Minibinder variants against Wohlfahrtiimonas 7,8-dihydroneopterin aldolase

The starting design is a 79-residue minibinder that lays its second helix and three strands against a mostly helical surface of 7,8-dihydroneopterin aldolase from Wohlfahrtiimonas. All structures here are computer models, and the effects on binding are predicted from them rather than measured.

Target sequence: MDTVIIRNLKAEAIIGIYDFERVAKQPVIISLEMAWDNKKPASTEDIADALDYEKVSKSVKALIESSSFQLVETLAETIAEHVLTTYGTQSLYLELKKPNAIDFTDYVGLSMTRTRADYA

Starting design: GPSKEDILRVIKAVEEGKLPPAIKELLQKIIRNNLGDDYHIFVLPTKNGYEFVLYNADTEEYEELNAKQAADLLREFIQ

On the binder's helix, Pro21 rests on target Tyr119, Lys24 forms a salt bridge with target Glu81, and Glu25 lies against target Thr85 while pairing with Arg116. On the first strand, His40 touches target Ser59 and hydrogen-bonds to Tyr87, and Phe42 sits among target Ser59, Ala62, Leu63 and His82. Further along, Leu44 meets target Leu63 and Phe69, and Pro45 also leans on that ring. From the other strands, Tyr55 covers target Lys58, Ser59 and Ala62, while Val53 and Tyr62 reach target Ser66. Each variant is built on and compared with the current lead, initially this design.

1. Changing binder phenylalanine 42 to tyrosine is predicted to weaken binding greatly. The phenyl ring lies against target Ser59, Ala62, Leu63 and His82, but with tyrosine the binder cannot be placed reliably, so there are no new contacts to compare. The added hydroxyl probably lacks room or a partner in this partly nonpolar patch. Phe42 stays.

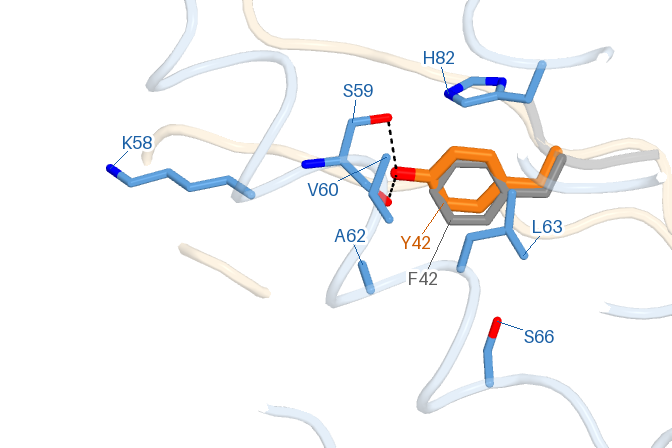
Phenylalanine 42 (gray) to tyrosine (orange), with target residues including Ser59, Ala62, Leu63 and His82 in blue. Throughout, dashed lines are the polar contacts of just the one model drawn; only those that persist from model to model count as bonds in the text.

2. With binder aspartate 37 changed to asparagine, the design ranks about the same. This loop residue goes from grazing target Lys55 to making a backbone hydrogen bond with it. It also gives up a negative charge near the lysine, which may offset the new bond. The edit is not kept.

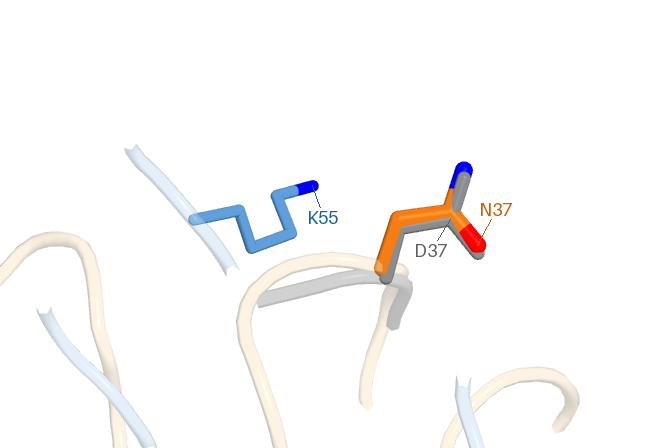
Aspartate 37 to asparagine, shown with target Lys55.

3. Editing tyrosine 55 to glutamate, on the binder's second strand, leaves predicted binding essentially unchanged. The ring spans target Lys58, Ser59 and Ala62, whereas glutamate touches only Ala62. Elsewhere, binder Lys24 picks up target Thr85 and binder Pro45 picks up target Thr78, while binder Tyr62 leaves target Ser66. These shifts may balance out, or the ring may contribute little. The starting design remains the current lead.

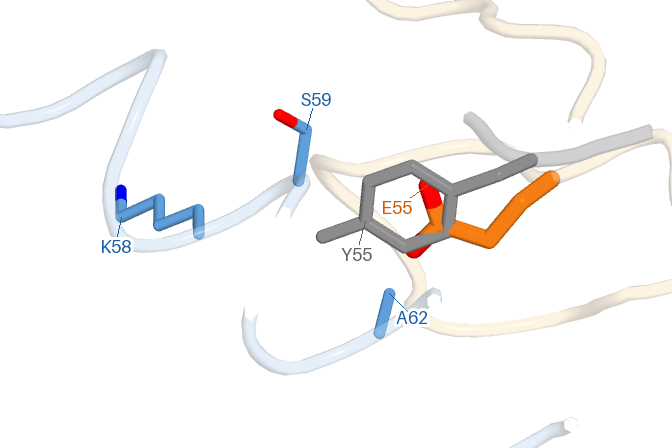
Tyrosine 55 to glutamate, with target Lys58, Ser59 and Ala62.

4. Alanine 22 to phenylalanine, in the binder's second helix, makes no real difference to the ranking. Alanine has no consistent contact with the target, and even the much larger ring only brushes target Arg116. Hydrophobic bulk generally helps when it is buried, and this position seems to offer little to bury it against. Ala22 is retained.

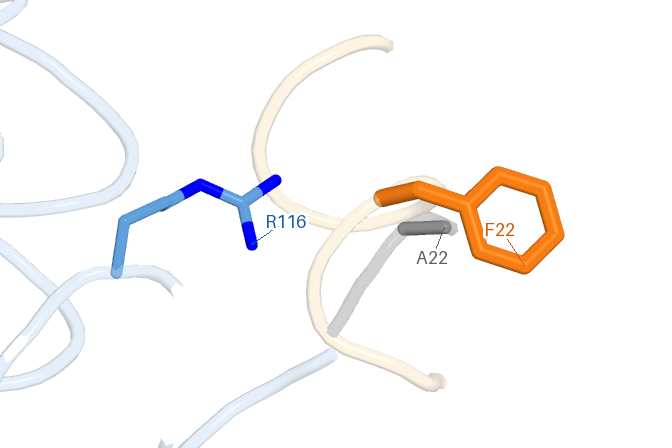
Alanine 22 to phenylalanine, shown with target Arg116.

5. When binder proline 21 is changed to alanine, the modelled interface improves greatly. Proline contacts only target Tyr119. Alanine keeps that contact, adds target Arg116 and forms a backbone-to-backbone hydrogen bond with Tyr119. Proline's ring restricts the backbone and leaves it without an amide hydrogen, so removing it plausibly lets this part of the helix settle against the target. This variant becomes the current lead.

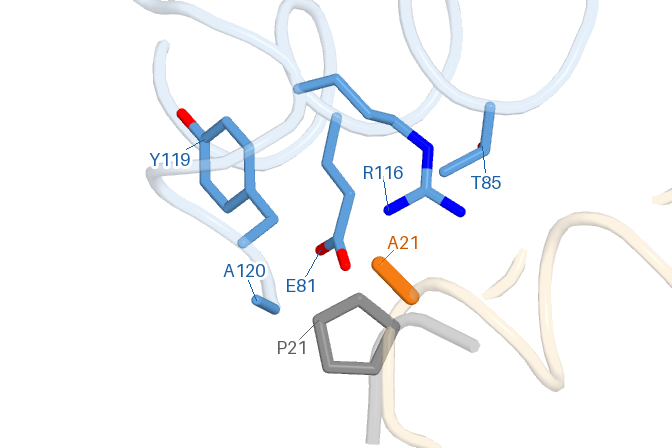
Proline 21 to alanine, with target residues including Thr85, Arg116 and Tyr119.

6. Glutamate 25 to arginine, a turn along the same binder helix, gives weaker predicted binding. Both side chains lie against target Thr85, but the salt bridge with target Arg116 gives way to positive charges close together. The backbone hydrogen bond from binder Ala21 to target Tyr119 also disappears. Trading attraction for repulsion is the likely cause, and Glu25 stays.

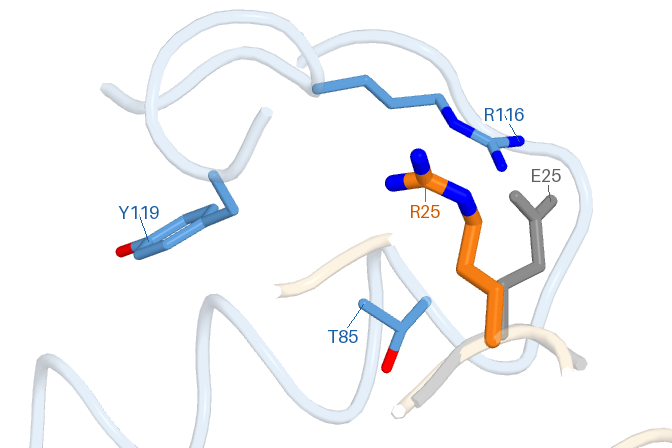
Glutamate 25 to arginine, with target Thr85, Arg116 and Tyr119.

7. The variant taking binder aspartate 38 to leucine ranks level with the current lead. Neither side chain holds a lasting contact with the target from this loop position, which fits the indifference to swapping a charge for a hydrophobic group. The edit is set aside.

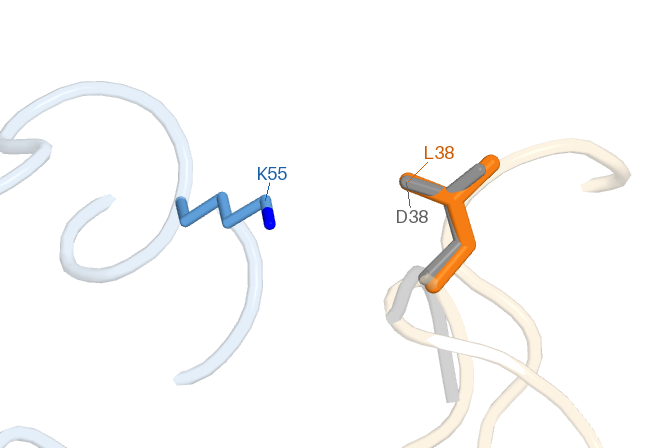
Aspartate 38 to leucine, shown with target Lys55.

8. Alanine 21 to leucine and arginine 32 to lysine, both in the binder's second helix, together leave the modelled interface about as good as before. Leucine retains target Arg116 and Tyr119 and reaches Thr85, but loses the backbone hydrogen bond. Position 32 only skims target Thr86 with either side chain. Extra packing may compensate for the bond, or the main requirement at 21 may simply be the absence of proline. Neither edit is carried forward.

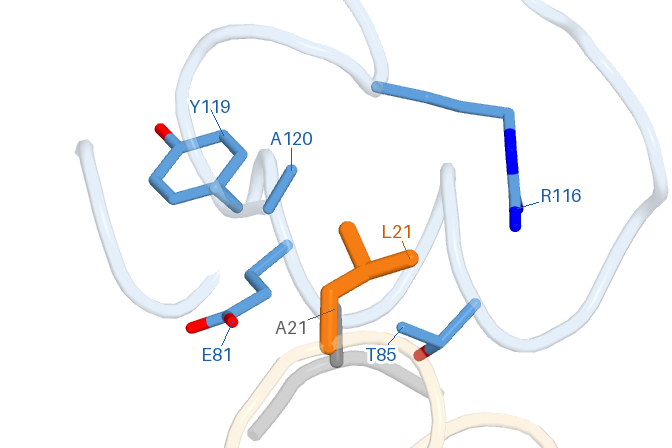
Alanine 21 to leucine, with target residues including Thr85, Arg116 and Tyr119.

9. On changing binder proline 45 to methionine, the modelled interface deteriorates sharply. In the current lead, this first-strand proline fits against target Phe69 and Thr78, while methionine makes only glancing contact with Phe69. A compact, rigid ring often sits well on an aromatic face, and a long, flexible chain apparently cannot reproduce that fit. Proline may also hold the local backbone in shape. Pro45 stays.

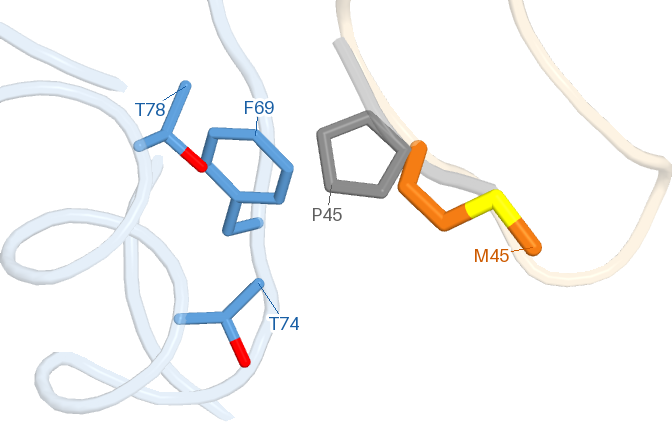
Proline 45 to methionine, with target Phe69, Thr74 and Thr78.

10. Leucine 44 to isoleucine on the binder's first strand, combined with alanine 57 to aspartate in a loop, ranks lower. Isoleucine keeps target Phe69 but loses Leu63. Asp57 forms a salt bridge with target Lys55, as binder Asp38 now does too. Branching nearer the backbone may cost position 44 more hydrophobic packing than these charge pairs repay, although the effects of the two edits cannot be separated. Both are dropped.

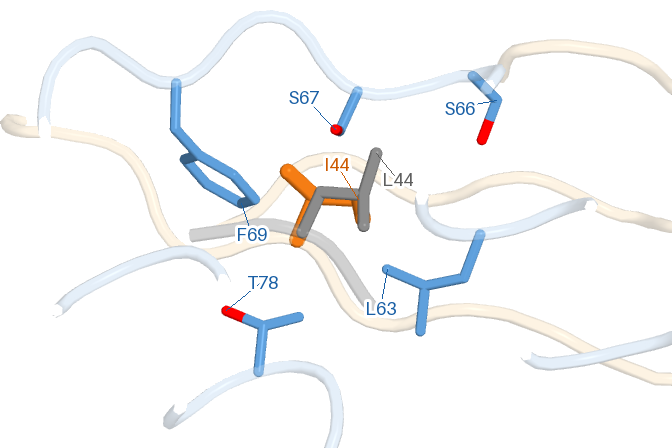
Leucine 44 to isoleucine, with target residues including Leu63, Ser66 and Phe69.

11. Phenylalanine 42 to isoleucine together with tyrosine 55 to phenylalanine, on the binder's strands, is predicted to strengthen binding. Ile42 keeps target Ala62 and Leu63 while giving up Ser59 and His82. Phe55 covers target Lys58, Ser59 and Ala62, where the current lead's tyrosine reaches only Ala62. Elsewhere, binder Gln28 gains a hydrogen bond to target Thr86, binder Asp38 pairs with target Lys55, and binder Leu44 trades target Phe69 for Ser66. Binder His40 leaves target Ser59, and binder Ala21 loses its backbone bond to target Tyr119. Such widespread shifts suggest that the binder reseats, and neither edit can be credited alone. Both enter the current lead.

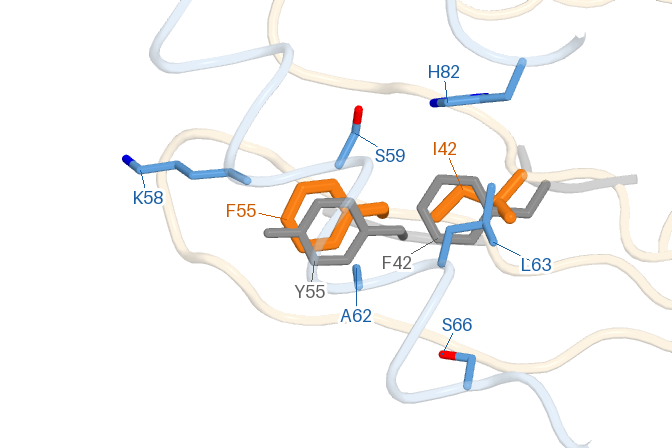
Phenylalanine 42 to isoleucine and tyrosine 55 to phenylalanine, with target residues including Lys58, Ser59, Ala62 and Leu63.

12. With histidine 40 changed to alanine on the binder's first strand, the design ranks higher. Histidine touches target Lys55 and Tyr87 and hydrogen-bonds to the latter, whereas alanine hardly reaches target Thr86 and Tyr87. Meanwhile binder Ala57 comes to rest on target Lys55. The contacts at 40 do not themselves explain the gain. Perhaps the smaller residue lets the nearby loop approach, or burying the polar ring costs more than its hydrogen bond returns. This variant becomes the current lead.

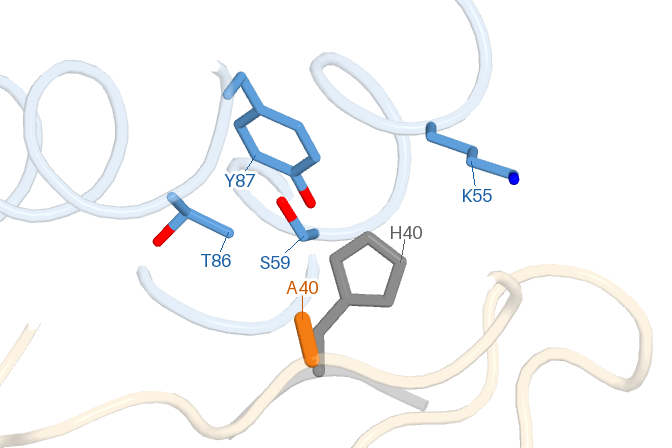
Histidine 40 to alanine, with target Lys55, Ser59, Thr86 and Tyr87.

13. After binder lysine 24 is changed to phenylalanine and alanine 57 to threonine, predicted binding is weaker. Phe24 still lies along target Glu81 and Thr85 but cannot form lysine's salt bridge with Glu81. Thr57 behaves like alanine, touching target Lys55 and keeping a backbone hydrogen bond to Lys58. The lost charge pair is therefore the likelier cause, though it is not tested alone. Neither edit is kept.

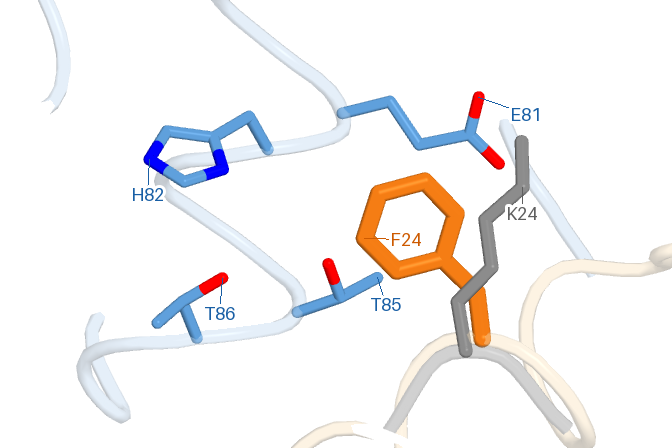
Lysine 24 to phenylalanine, with target Glu81, His82, Thr85 and Thr86.

14. Binder phenylalanine 55 to isoleucine has no appreciable effect on predicted binding. Isoleucine holds target Lys58 and Ser59 but lets go of Ala62, and binder Ile42 gains contact with target Ser59. As with the earlier glutamate, this suggests that position 55 does not need an aromatic ring. Phe55 remains.

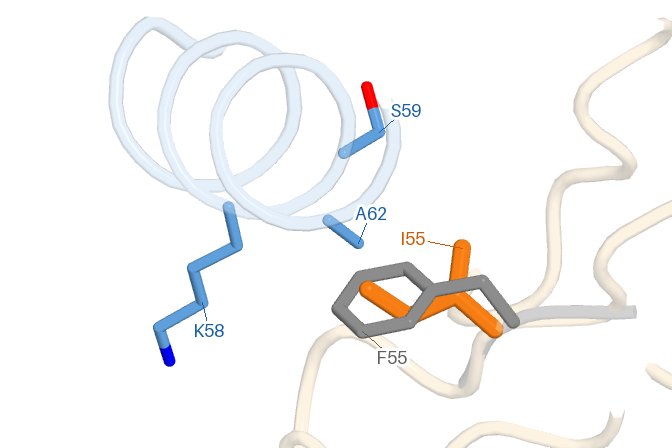
Phenylalanine 55 to isoleucine, with target Lys58, Ser59 and Ala62.

15. Pairing alanine 21 to valine with glutamate 25 to arginine in the binder's helix makes the modelled interface deteriorate. Valine adds target Thr85 and Ala120 to the existing Tyr119 contact. Arg25 still lies against target Thr85 and Arg116, but again replaces the salt bridge with like charges. Because that edit ranks lower on its own in variant 6, it is the probable cause here, and valine's effect is unresolved. Both edits are discarded.

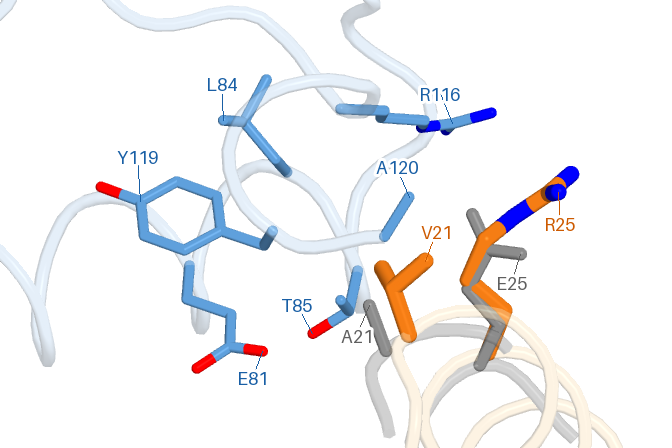
Alanine 21 to valine and glutamate 25 to arginine, with target residues including Thr85, Arg116, Tyr119 and Ala120.

16. Shortening binder glutamine 28 to asparagine leaves the ranking about where it is. From the second helix, either amide touches target Thr86 and hydrogen-bonds to it, so the interaction seems to tolerate a side chain one carbon shorter. The current lead keeps Gln28.

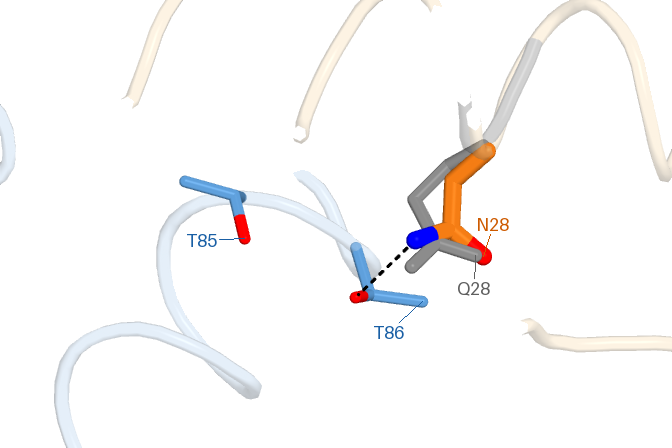
Glutamine 28 to asparagine, with target Thr85 and Thr86.

17. The variant changing binder isoleucine 42 to threonine ranks far lower. Threonine retains target Leu63 but loses Ala62, and binder Leu44 comes away from target Ser66. Threonine branches as isoleucine does, but is smaller and polar. Taken with the tyrosine variant, this suggests that the patch needs nonpolar packing and tolerates a hydroxyl poorly. Ile42 stays.

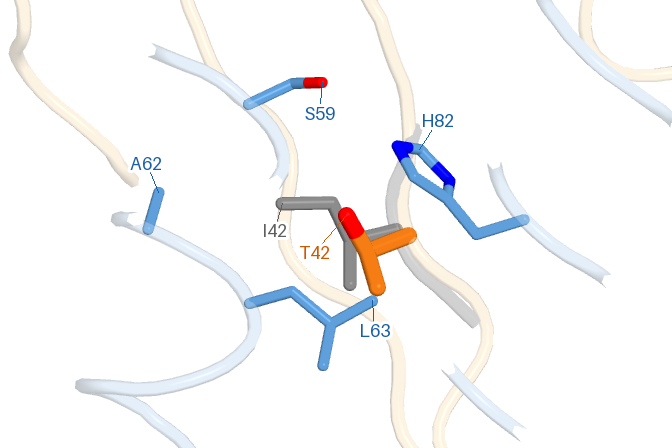
Isoleucine 42 to threonine, with target Ser59, Ala62, Leu63 and His82.

18. With binder alanine 57 changed to phenylalanine, predicted binding is much the same. This loop residue keeps its contact with target Lys55 and its backbone hydrogen bond to Lys58, and the ring extends to Ser59 and Tyr87. Binder Pro45 also gains target Thr78. However, binder Asp38 loses its salt bridge with target Lys55 and binder Leu44 loses target Ser66, so gains and losses may cancel. The edit is not adopted.

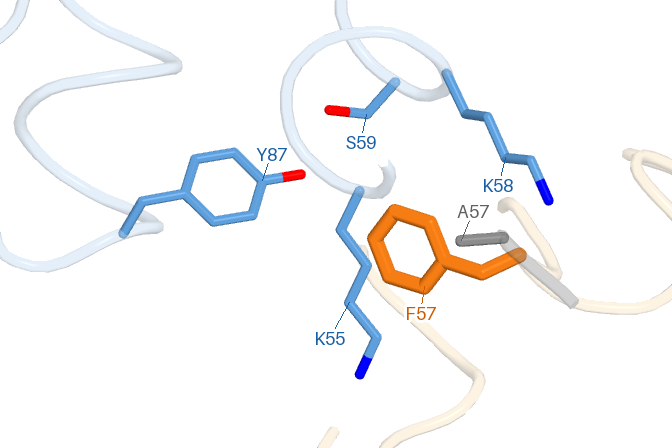
Alanine 57 to phenylalanine, with target Lys55, Lys58, Ser59 and Tyr87.

The best design overall is variant 12, which carries proline 21 to alanine, histidine 40 to alanine, phenylalanine 42 to isoleucine and tyrosine 55 to phenylalanine. It ranks far higher than the starting design, and its interface is modelled with confidence.

Final design: GPSKEDILRVIKAVEEGKLPAAIKELLQKIIRNNLGDDYAIIVLPTKNGYEFVLFNADTEEYEELNAKQAADLLREFIQ

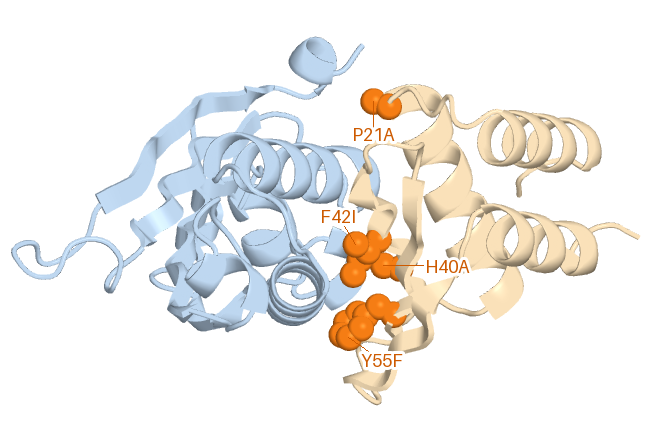
The final complex, with the target in pale blue, the binder in pale orange and side chains that differ from the start as orange spheres.

Against this target, the predictions favor nonpolar packing from the binder's first strand and matched charges on its second helix. On the strand, that means a hydrophobic residue such as isoleucine at 42 against target Ala62 and Leu63, and proline at 45 against target Phe69. Leucine at 44, reaching target Leu63, also appears preferable, on the evidence of a paired edit. At 40, a small alanine is favored over a hydrogen-bonding histidine.

On the helix, the predictions favor alanine at 21 beside target Tyr119, with leucine apparently tolerated, and glutamate at 25 opposite target Arg116. They probably also favor lysine at 24 opposite target Glu81. Either amide serves at 28 against target Thr86. Around target Lys55 and Lys58, binder Asp37, Asp38, Phe55, Ala57 and Glu60 complete the modelled interface, but single edits at 37, 38, 55 and 57 change little, and added bulk at 22 brings no gain.

The binder choices the predictions disfavor most are tyrosine or threonine at 42, methionine at 45 and proline at 21, followed by a positive charge at 25 facing target Arg116.